# Designing a minibinder against a bacterial ferredoxin

Target ferredoxin: MDMVSPVEPWTYLLESTRFDRAHRVLKMPKVTFVTDKITVEVPVGAAIPDIVDQCGATLPFGCRMGSCGTCRCIIEEGLENLNSLTQEENALFENLTSVGATERLGCQLKIMGDVKIRS

Starting binder: QISLKEFVRFMRKNKKKLLRKSKKYRYYFKGFEDSQKNYLKKGRKRDFERFKKKYYKEIRRDL

The two are predicted to dock like this:
Amino acid sequence: MDMVSPVEPWTYLLESTRFDRAHRVLKMPKVTFVTDKITVEVPVGAAIPDIVDQCGATLPFGCRMGSCGTCRCIIEEGLENLNSLTQEENALFENLTSVGATERLGCQLKIMGDVKIRS
Amino acid sequence: QISLKEFVRFMRKNKKKLLRKSKKYRYYFKGFEDSQKNYLKKGRKRDFERFKKKYYKEIRRDL
Repeated sequence: MDMVSPVEPWTYLLESTRFDRAHRVLKMPKVTFVTDKITVEVPVGAAIPDIVDQCGATLPFGCRMGSCGTCRCIIEEGLENLNSLTQEENALFENLTSVGATERLGCQLKIMGDVKIRS
Repeated sequence: QISLKEFVRFMRKNKKKLLRKSKKYRYYFKGFEDSQKNYLKKGRKRDFERFKKKYYKEIRRDL
């Protein structure tokens, strides 16, 4: 029997976080495009290319498929709130010599929580 | 501030020279070709303008 859901030890700590969730307010992720000074609220799982197209941020795209690198960006905050590096990202970054630890390809990103992106 | 037409001519004119200078230009030219294709096929002009803005100054400096 998996006890994670109802009685895990961390349930004790959830009282303070449960209060926040009991607000009954939908907490949508906030995406900040730092250079553009644009912040938008998006559904969990929203793709960065769709967000950029809708809000008018200036992150450039070429292929939109992870093969060209045009959309390279720096995740200033919330790196843990994005999907894992894709195979396309791993392949491209392996061939580049100066890739920072917080760099991602914008076209590969899905939003799971708050994030600040600089390009 | 060059136009998209001028940018296309600039990229085509300098392609061989740039590809000999550095491996990075293989990716720049892939981005150029893909963003141009998406402009022509899918109307993604904004992508191509932003590609030009991101890369033209660097490429001109490297020549």

The site consists mainly of a target loop running from Thr58 to Thr70. It offers exposed backbone, nonpolar side chains such as Pro60, Phe61 and Met65, and the positive charge of Arg64. Ala91, Leu92, Asn95 and Leu96 form a further patch in and just beyond a target helix. The 63-residue binder faces the site with its second and third helices.

All structures and binding outcomes here are predictions, with no affinity measurements behind them.

## Round 1

Problem: Gly31 lies in the binder's second helix. What does Gly31Gln do?

Solution: It gives a much poorer predicted binder, so the starting design remains the running best. Glycine just grazes target Gly62, Cys68 and Thr70, and with glutamine no reliable complex emerges. There is probably too little room for a long side chain against this loop.

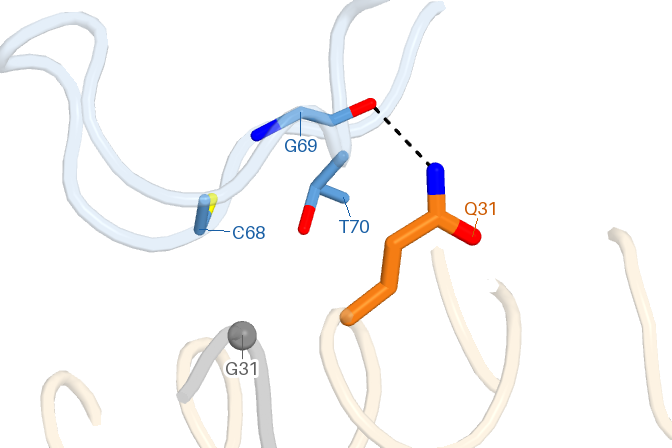
Gly31Gln, with the old residue in gray, the new in orange, and target Cys68, Gly69 and Thr70 in blue. In every panel, a dashed line is a polar contact in that particular model; the text follows the consensus of the predictions, so the two can differ.

## Round 2

Problem: How does Tyr55Arg, in the third helix, fare?

Solution: The variant is a much better predicted binder and becomes the running best. Tyrosine rests against target Thr70, whereas arginine hydrogen-bonds to the backbone of target Cys68. A long, flexible hydrogen-bond donor plausibly suits the loop's exposed carbonyls. The binder also shifts: its Asp34 and Ser35 gain hydrogen bonds to target Ser67 and the Cys63 backbone, respectively, while its Arg44 loses a salt bridge to target Asp53.

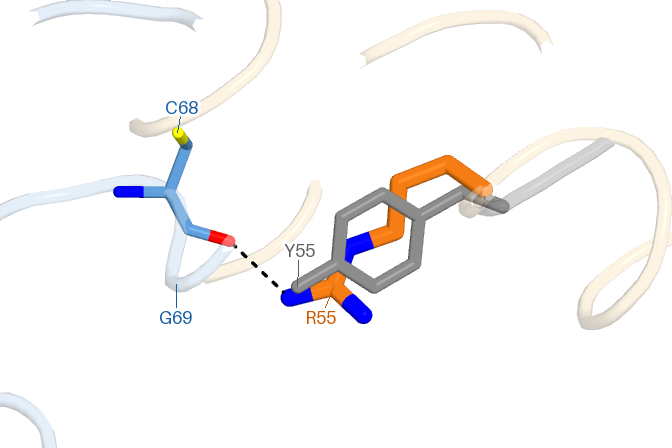
Tyr55Arg beside target Cys68 and Gly69, with the old binder overlaid on the new pose.

## Round 3

Problem: What follows from Tyr27Phe/Asp34Tyr/Ser35Thr/Arg55Tyr, spanning both interface helices?

Solution: The set is predicted to be very harmful and is dropped. Phe27 keeps tyrosine's partners, but binder positions 34, 35 and 55 lose their hydrogen bonds to target Ser67, Cys63 and Cys68. In the shifted pose, Tyr55 bonds to the backbone of target Gly69 and Thr70, apparently without compensating. No single mutation can be blamed.

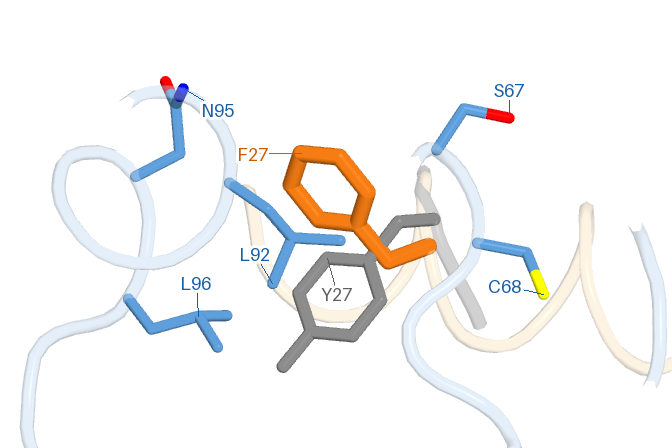
Tyr27Phe near target Leu92, Asn95 and Leu96, with the old binder overlaid on the new pose.

## Round 4

Problem: Lys53Glu reverses a charge on the third helix. What is the effect?

Solution: It is predicted to be harmless, but brings no clear gain and is not kept. Neither side chain touches the target consistently, which may explain the tolerance, although a few contacts change elsewhere.

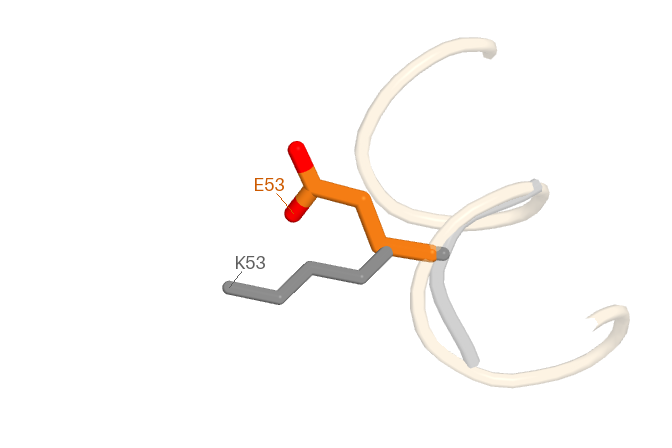
Lys53Glu, with no target residue near enough to draw.

## Round 5

Problem: How does Ser35Gly/Arg44Glu/Asp47Glu/Arg50Gly, covering both interface helices and their connecting loop, compare?

Solution: This is a far poorer predicted binder and is discarded. Beforehand, binder Ser35 bonds to the target Cys63 backbone, Arg44 lies against target Arg64, Asp47 forms a salt bridge with that arginine, and Arg50 leans on target Pro60. The variant cannot be placed with confidence. The glycines remove contacting side chains and may loosen the helices, but the individual effects are unresolved.

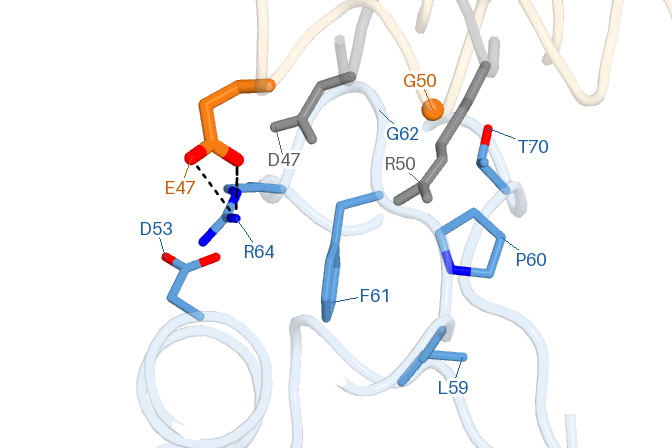
Asp47Glu/Arg50Gly with target residues including Pro60, Phe61 and Arg64.

## Round 6

Problem: What happens with Lys5Glu/Lys30Ile/Asp34Glu/Arg44Phe, in the first two helices and the following loop?

Solution: The combination is predicted to be helpful and becomes the running best. Position 5 stays off the interface. Ile30 keeps lysine's contact with target Ser67 and adds Cys68, while Glu34 lies against target Cys63 and Met65, giving up the Ser67 hydrogen bond. Phe44 makes no lasting contact, but a positive charge beside target Arg64 is gone. Less repulsion and more nonpolar packing may outweigh the lost hydrogen bonds, including those of binder Ser35 and Asn38, though credit belongs to the whole set.

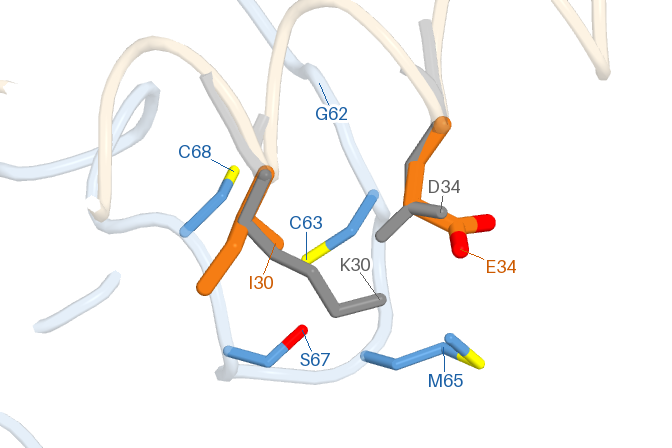
Lys30Ile/Asp34Glu near target Cys63, Met65, Ser67 and Cys68, with the old binder overlaid on the new pose.

## Round 7

Problem: Lys41Glu reverses a charge on the second helix. What is the effect?

Solution: The result is a better predicted binder, carried forward as the running best. Neither residue has a steady target partner, so direct contacts do not explain the gain. The pose shifts, bringing binder Lys24 against target Asn95 and Leu96, and binder Tyr27 against target Ala91, while some other contacts lapse. Reducing the binder's large positive charge may act indirectly.

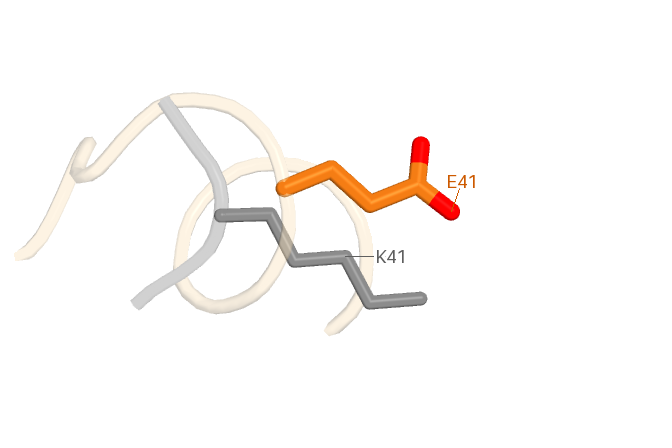
Lys41Glu, with no target residue within drawing range.

## Round 8

Problem: What does Asp47Tyr do in the third helix?

Solution: It is predicted to be very harmful and is rejected. Aspartate sits against target Phe61 and Gly62 and pairs with Arg64, whereas the tyrosine variant has no dependable pose. Lost charge and added bulk could both contribute.

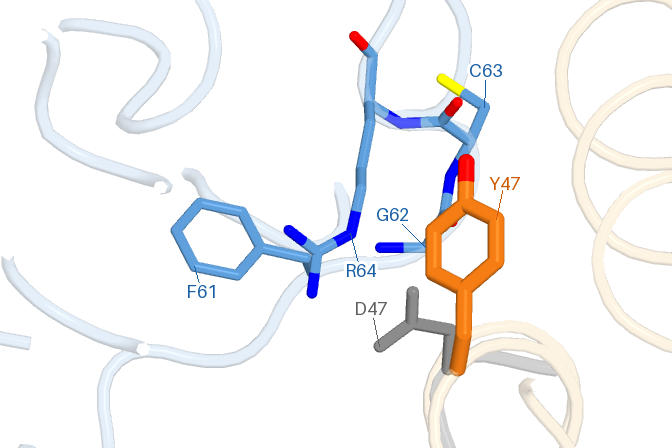
Asp47Tyr, superimposed on the earlier pose, near target Phe61, Gly62 and Arg64.

## Round 9

Problem: How does the binder respond to Tyr28Arg/Ile30Val/Phe44Val/Arg55Asn?

Solution: It becomes a much poorer predicted binder, and the running best stands. Before the change, Tyr28 touches target Cys68 and Leu92, Ile30 touches target Met65 and Ser67, and Phe44 skims target Arg64. No trustworthy complex emerges afterward. Asparagine may be too short to keep Arg55's bond to the target backbone, but the other mutations could matter as much.

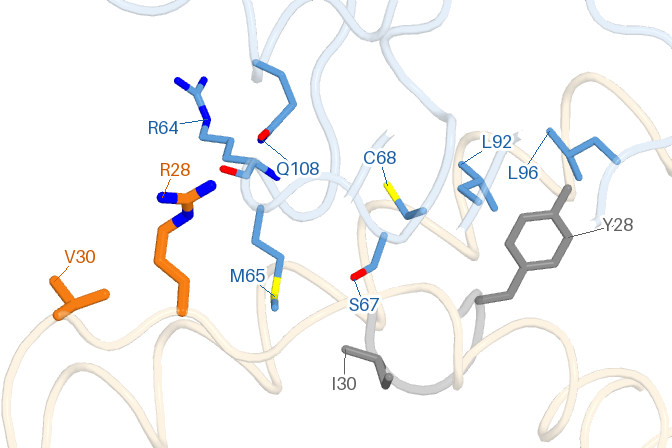
Tyr28Arg/Ile30Val, superimposed on the earlier pose, near target Met65, Ser67, Cys68 and Leu92.

## Round 10

Problem: What does Tyr27Phe, in the second helix, do alone?

Solution: It yields a far poorer predicted binder and is not kept. The ring still meets target Leu92 and Asn95, but trades Ala91 for Cys68 and Leu96, and binder Lys23 leaves target Asn95. The hydroxyl may help position the ring, though the contacts do not explain so large a loss.

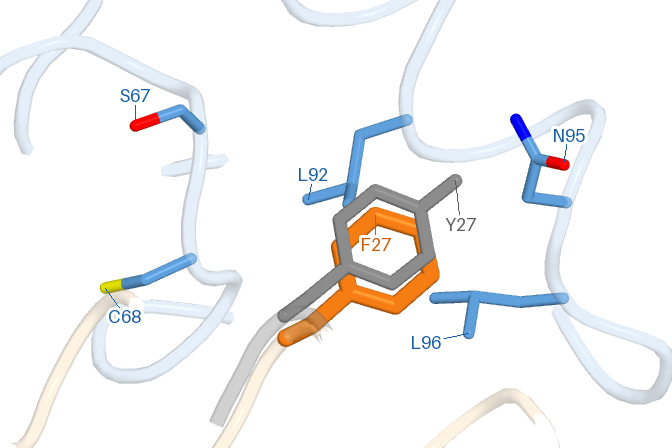
Tyr27Phe among target Cys68, Leu92, Asn95 and Leu96, with the old binder overlaid on the new pose.

## Round 11

Problem: What comes of Lys24Gln/Ile30Tyr/Asp47Lys/Arg55Lys, across both interface helices?

Solution: The set is predicted to be highly harmful and is dropped. The original residues reach target Asn95 and Leu96, Met65 and Ser67, Arg64, and the Cys68 backbone, but the variant's placement is uncertain. Lys47 would face target Arg64 with a like charge, one plausible cause among several.

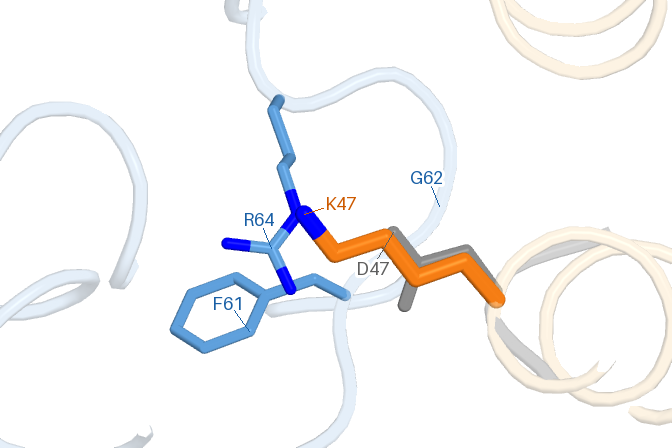
Asp47Lys, superimposed on the earlier pose, near target Phe61, Gly62 and Arg64.

## Round 12

Problem: Arg50Tyr puts a ring on the third helix. How does it fare?

Solution: The variant is a much poorer predicted binder and is set aside. Tyrosine keeps arginine's contact with target Pro60 and adds Thr58. Elsewhere, binder Lys24, Tyr28 and Ile30 lose target Asn95, Cys68 and Met65, respectively, so the local gain may come at the second helix's expense.

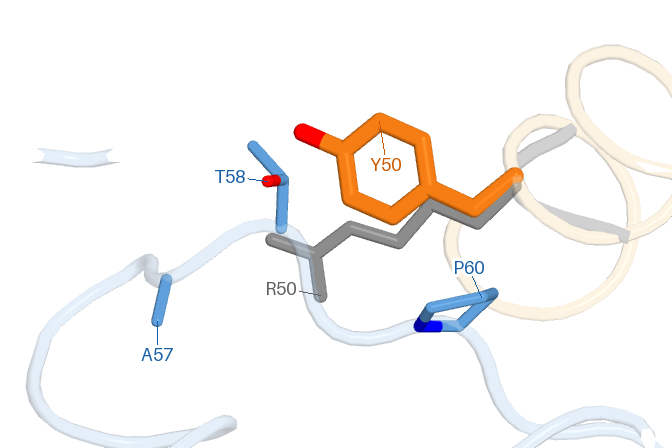
Arg50Tyr beside target Ala57, Thr58 and Pro60, with the old binder overlaid on the new pose.

## Round 13

Problem: How does Tyr27Glu/Phe44Tyr/Asp47Glu/Phe51Leu compare with the running best?

Solution: It is a far poorer predicted binder and goes no further. The set removes the Tyr27 ring from the target's helical patch and the Phe51 ring from target Cys68, and alters both residues near target Arg64. Lost aromatic packing may contribute, but no credible pose is available to show it.

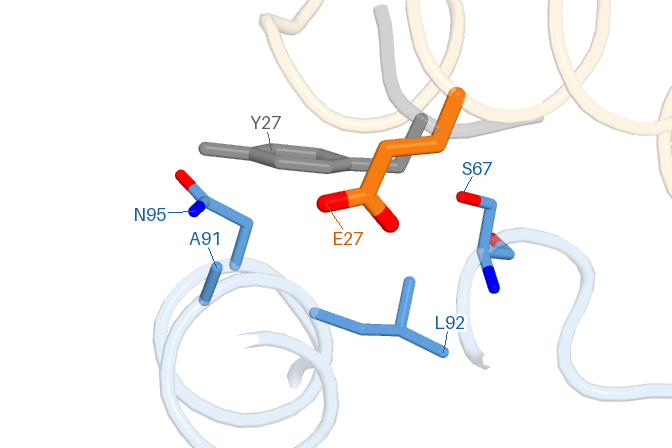
Tyr27Glu, superimposed on the earlier pose, near target Ala91, Leu92 and Asn95.

## Round 14

Problem: What is the effect of Glu34Arg in the second helix?

Solution: It is predicted to be very harmful, so Glu34 stays. Both side chains lie against target Cys63 and Met65, but binder Lys24 loses target Asn95 and Leu96, and binder Tyr27 changes partners. A positive charge may be unwelcome near the loop bearing target Arg64, although no direct repulsion is seen.

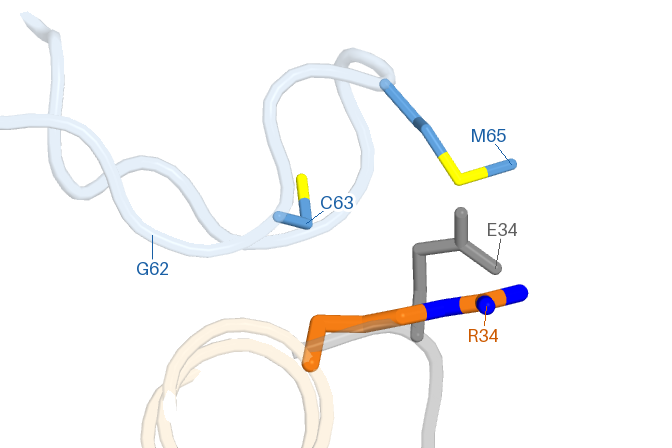
Glu34Arg beside target Gly62, Cys63 and Met65.

## Round 15

Problem: Asp47Ser introduces a small, neutral side chain. What results?

Solution: A much poorer predicted binder results, and it is not kept. Serine hydrogen-bonds to target Arg64 but lacks aspartate's salt bridge and its packing against target Phe61 and Gly62. The pose shifts, and binder Lys23 and Lys24 lose the helical patch. A hydrogen bond alone seems insufficient here.

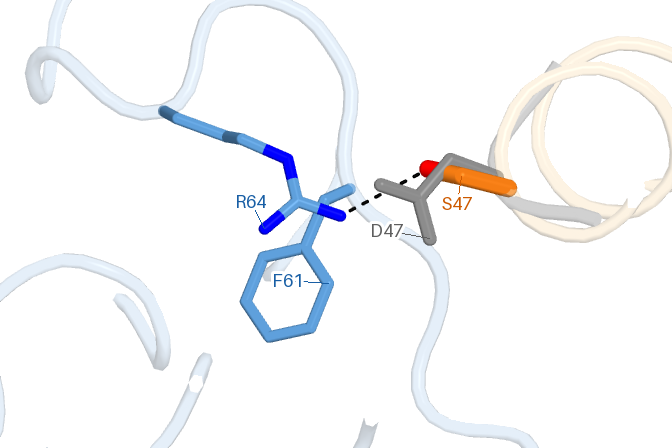
Asp47Ser near target Phe61 and Arg64, with the old binder overlaid on the new pose.

## Round 16

Problem: Tyr28Phe removes a hydroxyl from the second helix. What happens?

Solution: The mutation is predicted to be highly harmful and is rejected. Tyrosine contacts target Cys68 and Leu92, whereas phenylalanine holds no steady contact. Binder Lys23 and Lys24 also lose target Asn95. The hydroxyl probably provides reach or polarity that seats this helix.

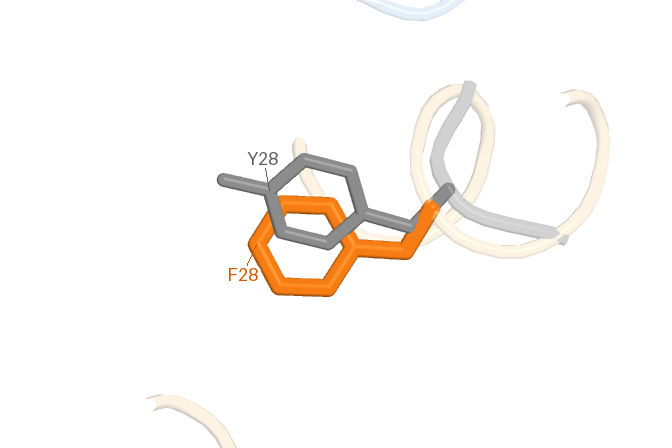
Tyr28Phe, with the old binder overlaid on the new pose and no target residue close enough to show.

## Round 17

Problem: How does Arg50Ile, a branched nonpolar replacement, perform?

Solution: It gives a far poorer predicted binder, so Arg50 remains. Isoleucine still touches target Pro60, but binder Asp47 loses target Gly62 and binder Lys23 loses target Asn95. Together with Arg50Tyr, this suggests that arginine's charge or flexibility matters beyond its packing.

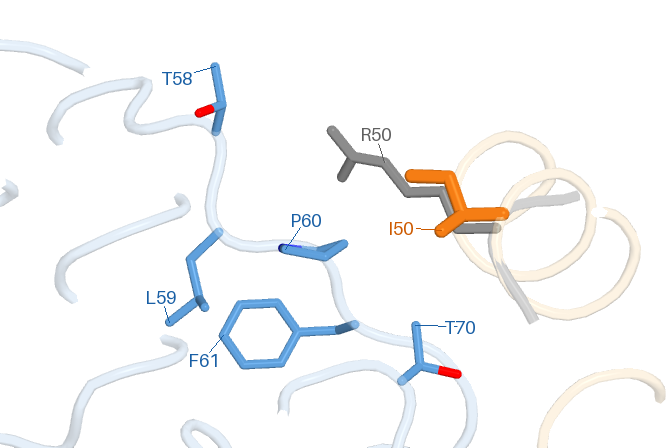
Arg50Ile near target Thr58, Pro60 and Thr70.

## Round 18

Problem: Asp47Glu lengthens the side chain by one methylene. What does it do alone?

Solution: It is predicted to be very harmful and is dropped. The salt bridge to target Arg64 and the Phe61 contact survive, but the Gly62 contact goes, and binder Lys23 and Lys24 leave the helical patch. Aspartate's short reach appears to matter along with its charge.

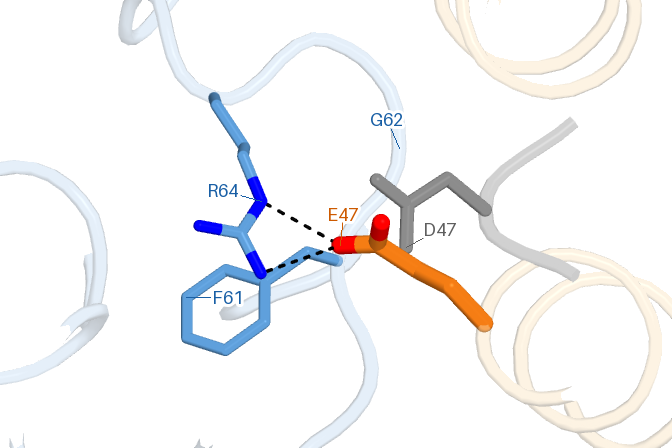
Asp47Glu beside target Phe61, Gly62 and Arg64.

## Round 19

Problem: What follows from Arg55Ile in the third helix?

Solution: The variant is a much poorer predicted binder, leaving the running best unchanged. Isoleucine touches target Cys68, but its side chain cannot donate arginine's hydrogen bond to that backbone. New packing by binder Phe44, Arg50 and Phe51 apparently fails to offset this and the contacts lost at the helical patch.

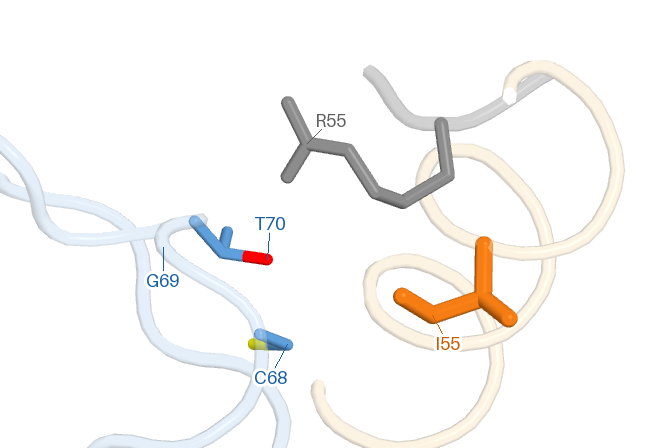
Arg55Ile beside target Cys68, Gly69 and Thr70.

## What this target wants from a binder

The overall best design comes from round 7. It carries Lys5Glu/Lys30Ile/Asp34Glu/Lys41Glu/Arg44Phe/Tyr55Arg and is a far better predicted binder than the start, with a confidently modelled interface.

Final binder: QISLEEFVRFMRKNKKKLLRKSKKYRYYFIGFEESQKNYLEKGFKRDFERFKKKRYKEIRRDL

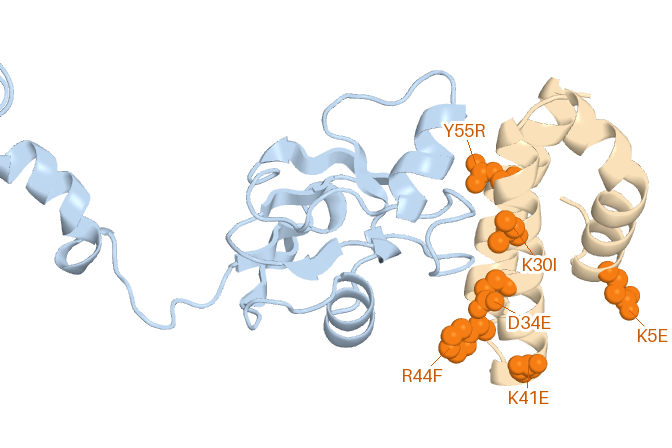
The final complex, with the target in pale blue, the binder in pale orange and side chains changed from the start as orange spheres.

On the binder's third helix, the predictions favor a long hydrogen-bond donor, Arg55, for the target Cys68 backbone; a short acid, Asp47, for target Arg64; and Arg50 against target Pro60. Binder Phe51 and Lys54 add contacts with target Cys68 and Thr70, though neither is tested alone.

On the second helix, they favor tyrosine over phenylalanine at positions 27 and 28, around target Leu92, and tiny Gly31 against the loop. Binder Ser35 bonds to the target Cys63 backbone, while Lys23 and Lys24 reach target Asn95, contacts that many poorer predicted binders lose. Ile30, Glu34 and Phe44 are supported as a group with Glu5. Glu41 is favored alone despite having no steady contact.

The predictions argue against glutamine's bulk at 31, arginine at 34, changes of size or charge at 47, and tyrosine or isoleucine at 50 or 55. Even conservative mutations can be costly in these models, so a preserved local contact is worth checking against the rest of the interface.